The target was a Baseplate protein J-like domain-containing protein from Pseudomonadota. Its site spanned helices, strands and loops, mixing nonpolar side chains with charged and polar ones.

Target sequence: MNRSAPTVDGRDLERSITQLLVPRISDAMTGDEPFYPIHGPFERETMKAQPAQPPEYDIAFVLRADERIMWPIEAKVLETPKAVAAYIKDVRDEFLTCRYAPFSNSGAMIGYLLSGTEDAAFDKIAEKLSCVLEPLVEHPGRPNRRSQHIRAVPTGKSYPVEFGCYHIIFAYRDLKRIPVGMS

The starting design was a 70-residue minibinder: MIRYLYVKNKEDDEEIITIIEIDEEKEEELIESLLELGMDYGIESWRKFLELAGYGKEFKEIPGEFLERR

Folding the sequences together gives this model.
């Protein structure tokens, strides 16, 4: 029996995929990790930035010892040029300005890929970021890469200047799109 | 093992159902990668920041010290 349960409704595609992923991350943990995963947390360090709303992460690993400290994991469905631009914006305008992950020198981006290849997606990301996406030696054969950056630390803050962004492509296969209300 | 994801979402003001095939073994690899990155690089990030902020002088080993509860 290869079929599984139906999914959530009423949300955009990325949010629905992410919502179903987070409990599976929790189920895979032993409880000994120094962090726990959470879906949709607000960043507490940069939440007063004018005039913007507080950052809201798709997923974060929250440090048990100090719950102000989060390692965020942002996600995008990589289907259109606009979605790729949104992915790049999260890196360039949020991670690299310390609005995301102010207390960390790294963070992660997930690309949910519905068509095309992981390599083509990485090539496009590298092109748009104008940087090298290096394979991780410790994760051979997995669709993940690292890019290294120097970020703009706000005046008066001592956040880490060097920042590693981890890029993970998860390839799905989009089988069908069916309008609701057709029989 | 293959799993199917049925997502009800909105595109161009039209409600649709998107059916996505998930290879469970690849999803497990994704999850393992995320947890390993959090352990390997999330922990290292937090250790470096805590040291810069003065917290690190109280820790002997970052993973073990972060697992302790007060």
């Amino acid at each position: 029996m290869n079929r599984s349960a139906p999914t959530v409704d009423g949300r955009d595609l990325e949010r629905s995929i992410t919502q179903l992923l987070v409990p599976r991350i929790s189920d895979a943990m032993t409880g000994d990790e120094p962090f726990y995963p959470i879906h949709g947390p607000f960043e507490r360090e940069t939440m007063k930035a004018q005039p913007a709303q507080p950052p809201e992460y798709d997923i974060a690993f929250v440090l048990r010892a100090d719950e102000r400290i989060m390692w965020p994991i942002e996600a995008k469905v990589l289907e259109t040029p606009k979605a790729v631009a949104a992915y790049i914006k999260d890196v360039r305008d949020e991670f690299l300005t310390c609005r995301y992950a102010p207390f960390s020198n790294s963070g992660a981006m997930i690309g949910y890929l519905l068509s095309g290849t992981e390599d083509a997606a990485f090539d496009k990301i590298a092109e748009k970021l104008s940087c090298v996406l290096e394979p991780l030696v410790e994760h051979p054969g997995r669709p993940n890469r690292r890019s290294q950056h120097i970020r703009a630390v706000p005046t008066g803050k001592s956040y880490p200047v060097e920042f590693g962004c981890y890029h993970i492509i998860f390839a799905y296969r989009d089988l069908k799109r069916i309008p609701v209300g057709m029989s | 093992m293959i799993r199917y994801l049925y997502v009800k979402n909105k595109e161009d003001d039209e409600e649709i159902i998107t059916i996505i095939e998930i290879d469970e073994e690849k999803e497990e690899e994704l999850i393992e990668s995320l947890l390993e990155l959090g352990m390997d690089y999330g922990i290292e990030s937090w250790r470096k920041f805590l040291e810069l902020a003065g917290y690190g002088k109280e820790f002997k080993e970052i993973p073990g010290e972060f697992l302790e509860r007060r």

No affinity was measured for these designs: the structures and outcomes are all predictions. Each variant was made from, and compared with, the best design so far, called the template. Replacements always refer to the binder.

## Variant 1: position 66

Replacing F with L at position 66, in the second helix, left the ranking about the same. The phenylalanine had only grazed target P34, and leucine found no lasting partner, so there was probably little to lose. The starting design remained the template.

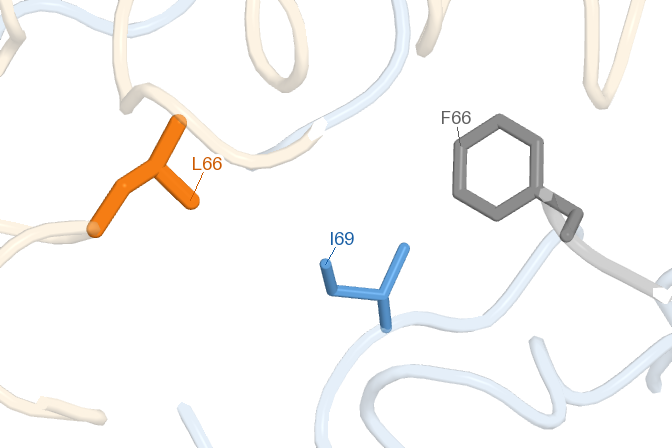
F to L at position 66 near target I69, with the old side chain gray, the new one orange and the target's residues blue. These views use one predicted model apiece and draw its polar contacts as dashes; a bond that most other predictions lack is treated as absent in the text.

## Variant 2: positions 3 and 46

R to Q at position 3 and W to M at position 46 together ranked level with the template and were not kept. In the first strand, glutamine gave up arginine's contacts with target S4 and R24, but also removed a positive charge beside R24. In the first helix, methionine kept target L63 while exchanging F35, I69 and W71 for P34 and A65. Relief of repulsion may have offset lost aromatic packing, though neither replacement was tested alone.

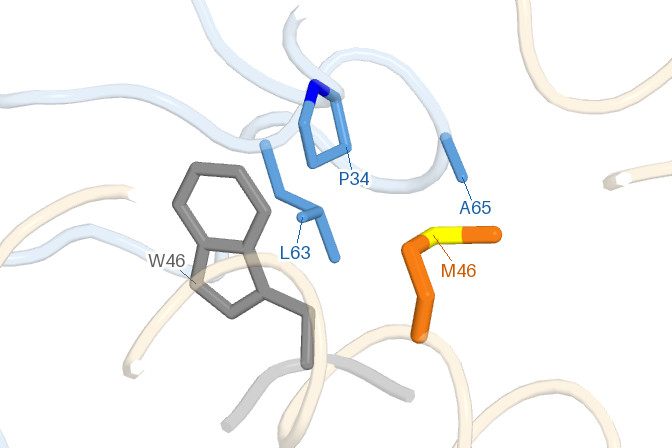
W to M at position 46, with target P34, L63 and A65.

## Variant 3: position 36

E to D at position 36, in the first helix, made no real difference by the score. The shorter acid lost its packing and hydrogen bond with target H139 but kept the salt bridge to R142, suggesting that the histidine contact was dispensable. The template stood.

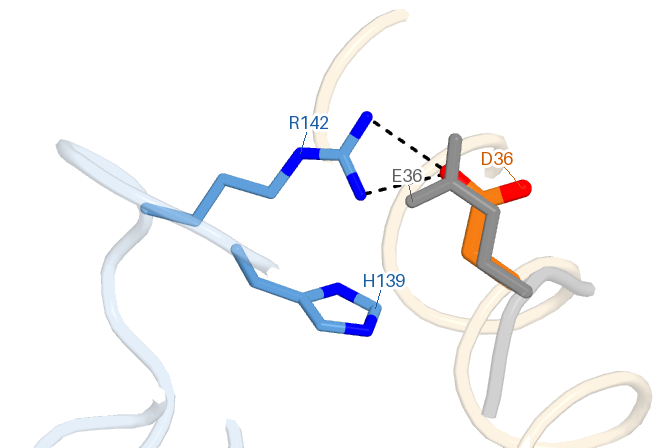
E to D at position 36, with target H139 and R142.

## Variant 4: positions 5 and 35

The variant combining L to F at position 5 and L to M at position 35 ranked worse and was dropped. In the first strand, phenylalanine kept target L20 but lost I17. In the first helix, methionine kept target A28 and M29 but lost F35. A backbone hydrogen bond from binder I19 to target L175 also disappeared. Both new residues were nonpolar, so shape was the likely problem, at either position or both.

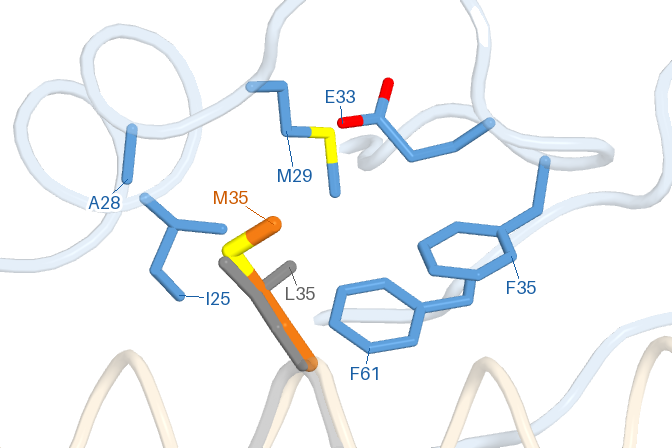
L to M at position 35, with target A28, M29, F35 and their neighbours.

## Variant 5: position 14

With E to L at position 14, in the second strand, the ranking hardly moved. Glutamate had brushed target P179, whereas leucine rested against M182. A nonpolar contact with this terminal loop apparently added little, and the template was unchanged.

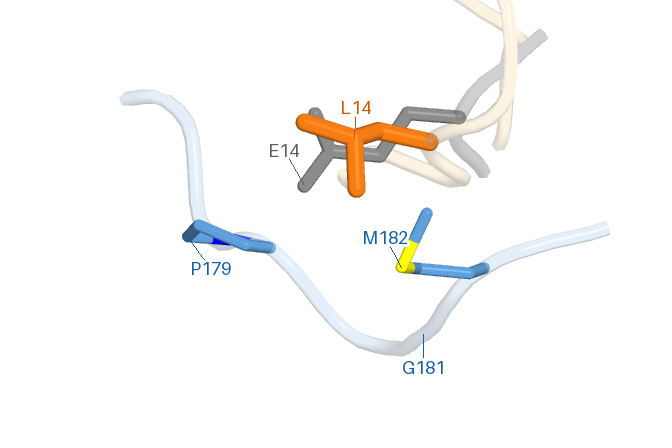
E to L at position 14, with target P179, G181 and M182.

## Variant 6: position 11

E to D at position 11, in the first strand, was on a par with the template and was set aside. Glutamate had formed a salt bridge with target R177 while lying near the like charge of E79. Aspartate reached neither, so the lost attraction and lost repulsion may have cancelled.

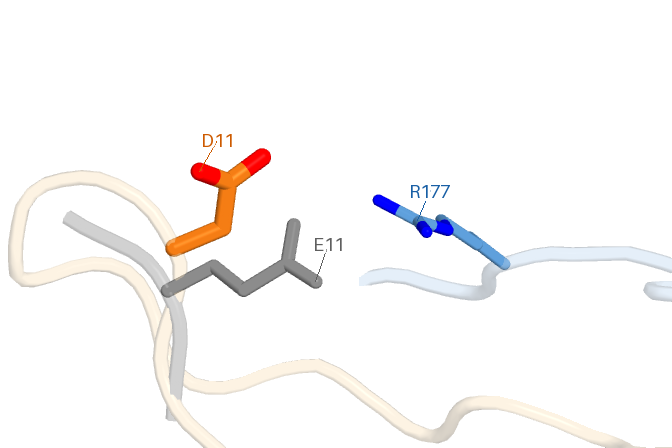
E to D at position 11, with target R177.

## Variant 7: position 45

Changing S to N at position 45, in the first helix, gave a comparable ranking. Serine had touched target S104 and hydrogen-bonded to N105 and S106, while asparagine lay against L63 instead. Hydrogen bonds to a partner often just replace those to water, which may explain the tolerance. The template kept serine.

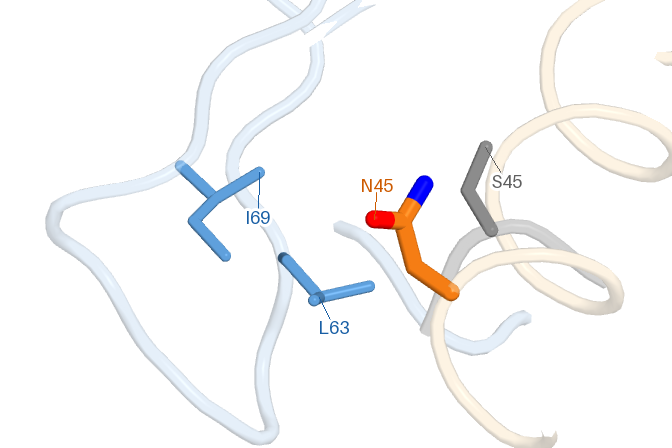
S to N at position 45, with target L63 and I69.

## Variant 8: position 1

M to Y at position 1 was neither superior nor inferior by the score. Neither side chain, at the binder's loose amino terminus, held a contact with the target, and the replacement was not retained.

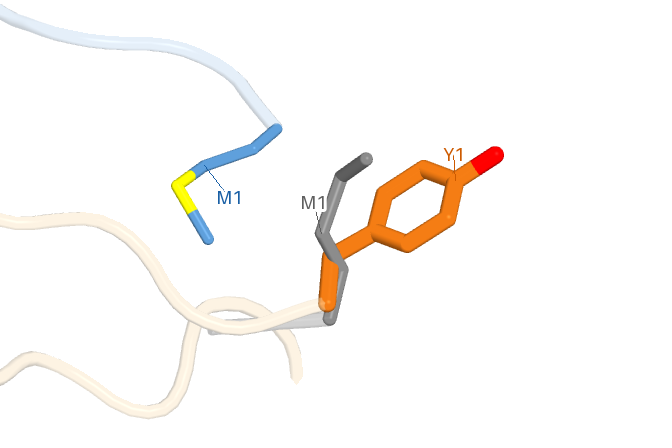
M to Y at position 1, with the target's own M1.

## Variant 9: position 30

L to D at position 30, in the first helix, ranked better and became the template. Leucine had nestled against target L21, I168 and F170, and aspartate kept only F170, so the local contacts did not explain the gain. Elsewhere, salt bridges appeared from binder K26 to target E118 and from binder E28 to target R24. A small resettling of the helix may have been responsible.

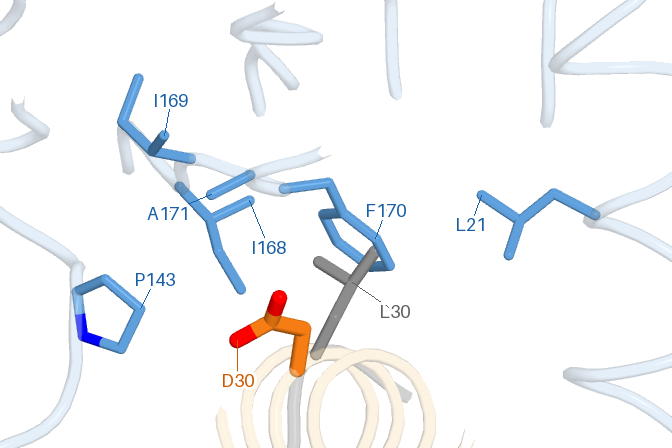
L to D at position 30, with target L21, I168, F170 and their neighbours.

## Variant 10: position 29

The ranking held steady after E to L at position 29, in the first helix. Both residues hydrogen-bonded to target R142 through their backbone, an interaction that needs no particular side chain. The template stayed as it was.

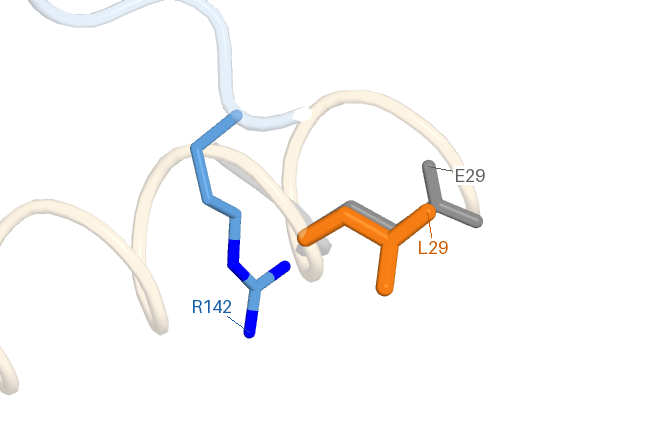
E to L at position 29, with target R142.

## Variant 11: position 27

E to D at position 27, also in the first helix, ranked far worse and was rejected. Glutamate had lain against target L21, R24, F170 and Y172, with a salt bridge to R24 and a hydrogen bond to Y172. Aspartate, one methylene shorter, retained only the R24 interactions. Since the charge was preserved, the large penalty probably reflected lost reach toward the other three residues.

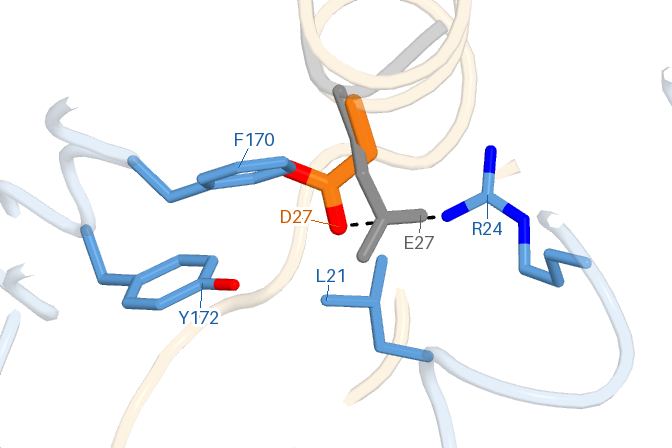
E to D at position 27, with target L21, R24, F170 and Y172.

## Variant 12: position 15

E to Q at position 15, in the second strand, roughly tied with the template and was not adopted. Both residues packed against target V180 and paired with it backbone to backbone, so the negative charge seemed unimportant.

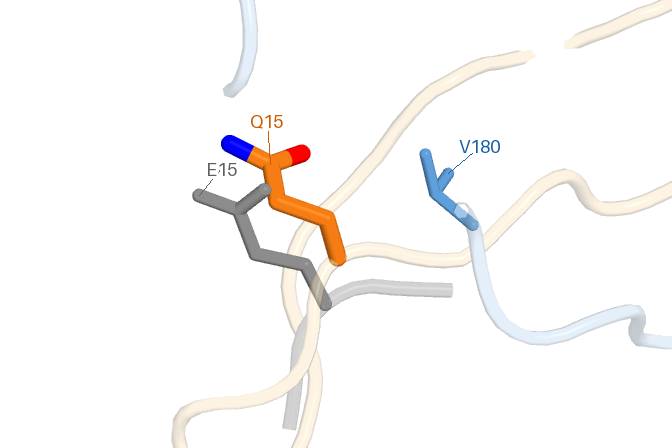
E to Q at position 15, with target V180.

## Variant 13: position 70

R to E at position 70 had no appreciable effect on the ranking. Arginine, at the binder's carboxyl terminus, had only skimmed target K157, and glutamate had no stable contact. Even a charge reversal appeared harmless this far out, and the template was left alone.

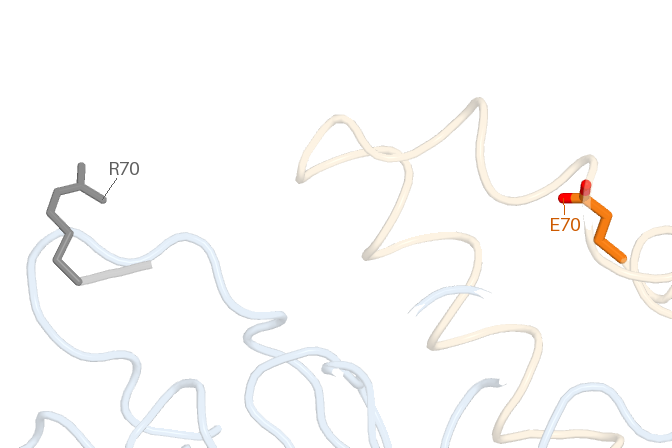
R to E at position 70, with no target residue near enough to draw.

## Variant 14: positions 55 and 63

Y to R at position 55 with P to F at position 63 was superior by the score, and both entered the template. Both lay in the second helix. Tyrosine had lacked a steady partner, whereas arginine formed a salt bridge with target D66. Proline had scarcely reached D66, whereas phenylalanine settled against target P34 and L63. Binder F66 also gained packing with target E33 and P34. The charge pair, the added nonpolar surface and the removal of a helix-straining proline could each have helped, but their effects were not separated.

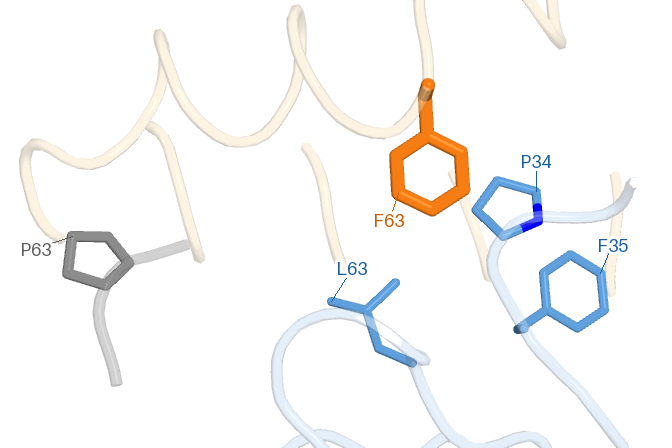
P to F at position 63, with target P34, F35 and L63.

## Variant 15: position 69

R to Y at position 69, late in the second helix, proved inferior by the score. Arginine had formed a salt bridge with target D32, while the neutral tyrosine made no persistent contact. Losing that pair was the likely cost, and the template kept arginine.

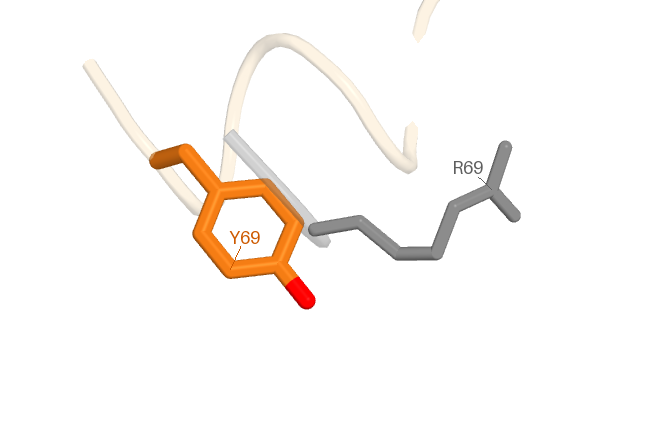
R to Y at position 69, with no target residue near enough to draw.

## Variant 16: position 44

E to N at position 44, in the first helix, ranked worse and was discarded. Glutamate had made only marginal contact with target N105, and asparagine held none. Neighbouring binder S45 lost a hydrogen bond to target S104, but position 45 had tolerated larger losses earlier, so the contacts offered no clear explanation.

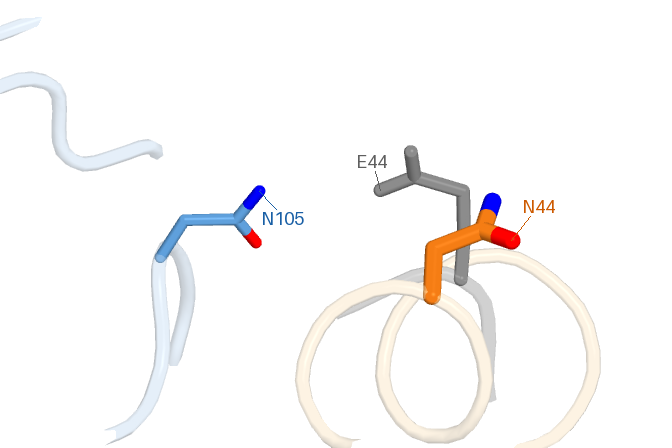
E to N at position 44, with target N105.

## Variant 17: position 19

A worse ranking followed I to K at position 19, in the second strand, so isoleucine stayed. Lysine preserved the backbone hydrogen bonds to target L175 and K176 and the packing on L175, and it added contact with K176. No lost contact accounted for the result. Possibly lysine was unwelcome beside another lysine, or supported the strand less well than the beta-branched isoleucine.

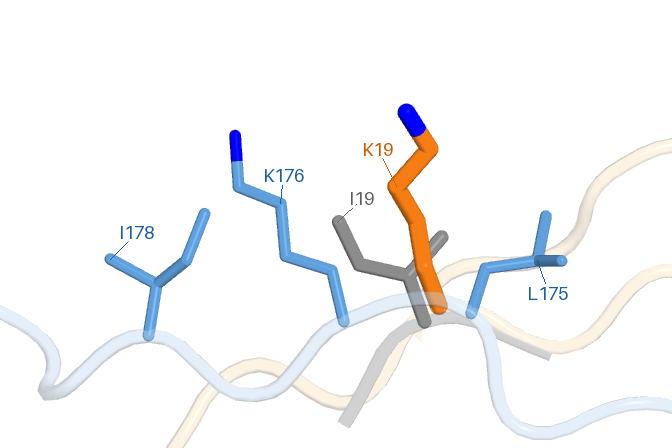
I to K at position 19, with target L175, K176 and I178.

## Variant 18: position 38

G to F at position 38, in the first helix, ranked better and was carried forward. Glycine, lacking a side chain, had hardly met target F61 and W71. Phenylalanine packed against both and against target F35, probably filling an aromatic hollow. That appeared to outweigh the contacts lost between binder L34 and target I168, and between binder L35 and target A28.

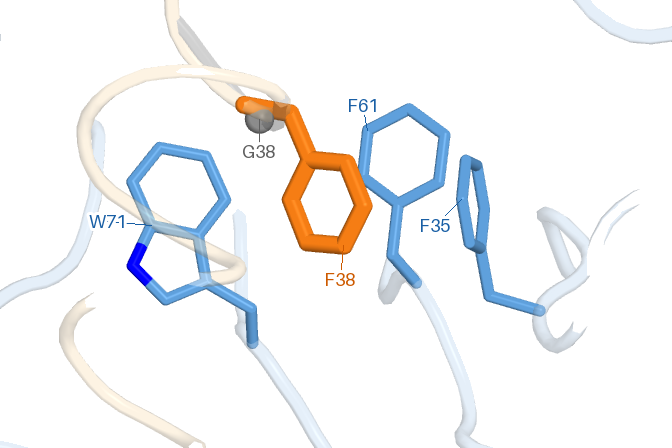
G to F at position 38, with target F35, F61 and W71.

## The resulting design

The best design ranked far better than the start, and its predicted interface was confident. It carried L to D at position 30, G to F at position 38, Y to R at position 55 and P to F at position 63.

Final sequence: MIRYLYVKNKEDDEEIITIIEIDEEKEEEDIESLLELFMDYGIESWRKFLELAGRGKEFKEIFGEFLERR

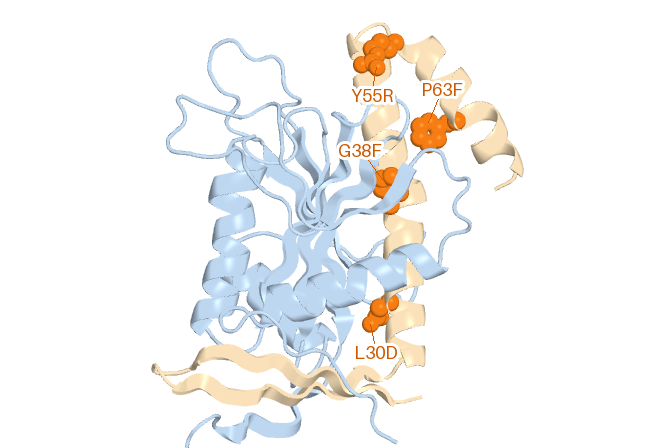
The whole final complex, with the target pale blue, the binder pale orange and the side chains that differ from the start as orange spheres.

## What this target wants

The predictions favored a nonpolar face on the binder's first helix, built from I31, L34, L35, L37, F38 and W46, with a ring at position 38 meeting target F35, F61 and W71. Near the start of that helix, position 27 needed glutamate's length to reach target Y172 as well as R24. Aspartate at 30 and glutamate at 44 were also preferred, for less evident reasons.

In the second helix, the predictions favored arginine at 69 opposite target D32 and, as a pair, arginine at 55 opposite target D66 with phenylalanine at 63 against target P34 and L63. The second strand paired its backbone with the target from R173 to V180, with isoleucine preferred to lysine at binder position 19. In the first strand, binder L5 and V7 covered the target helix from L13 to L20.

For predicted binding, the changes to avoid were shortening the acid at 27, replacing the charged residues at 44 or 69 with the neutral ones tried, placing lysine at 19, and exchanging the leucines at 5 and 35 together for phenylalanine and methionine. Replacements at the binder's two ends, or at positions 15 and 29, where the hydrogen bonds came from the backbone, made little difference.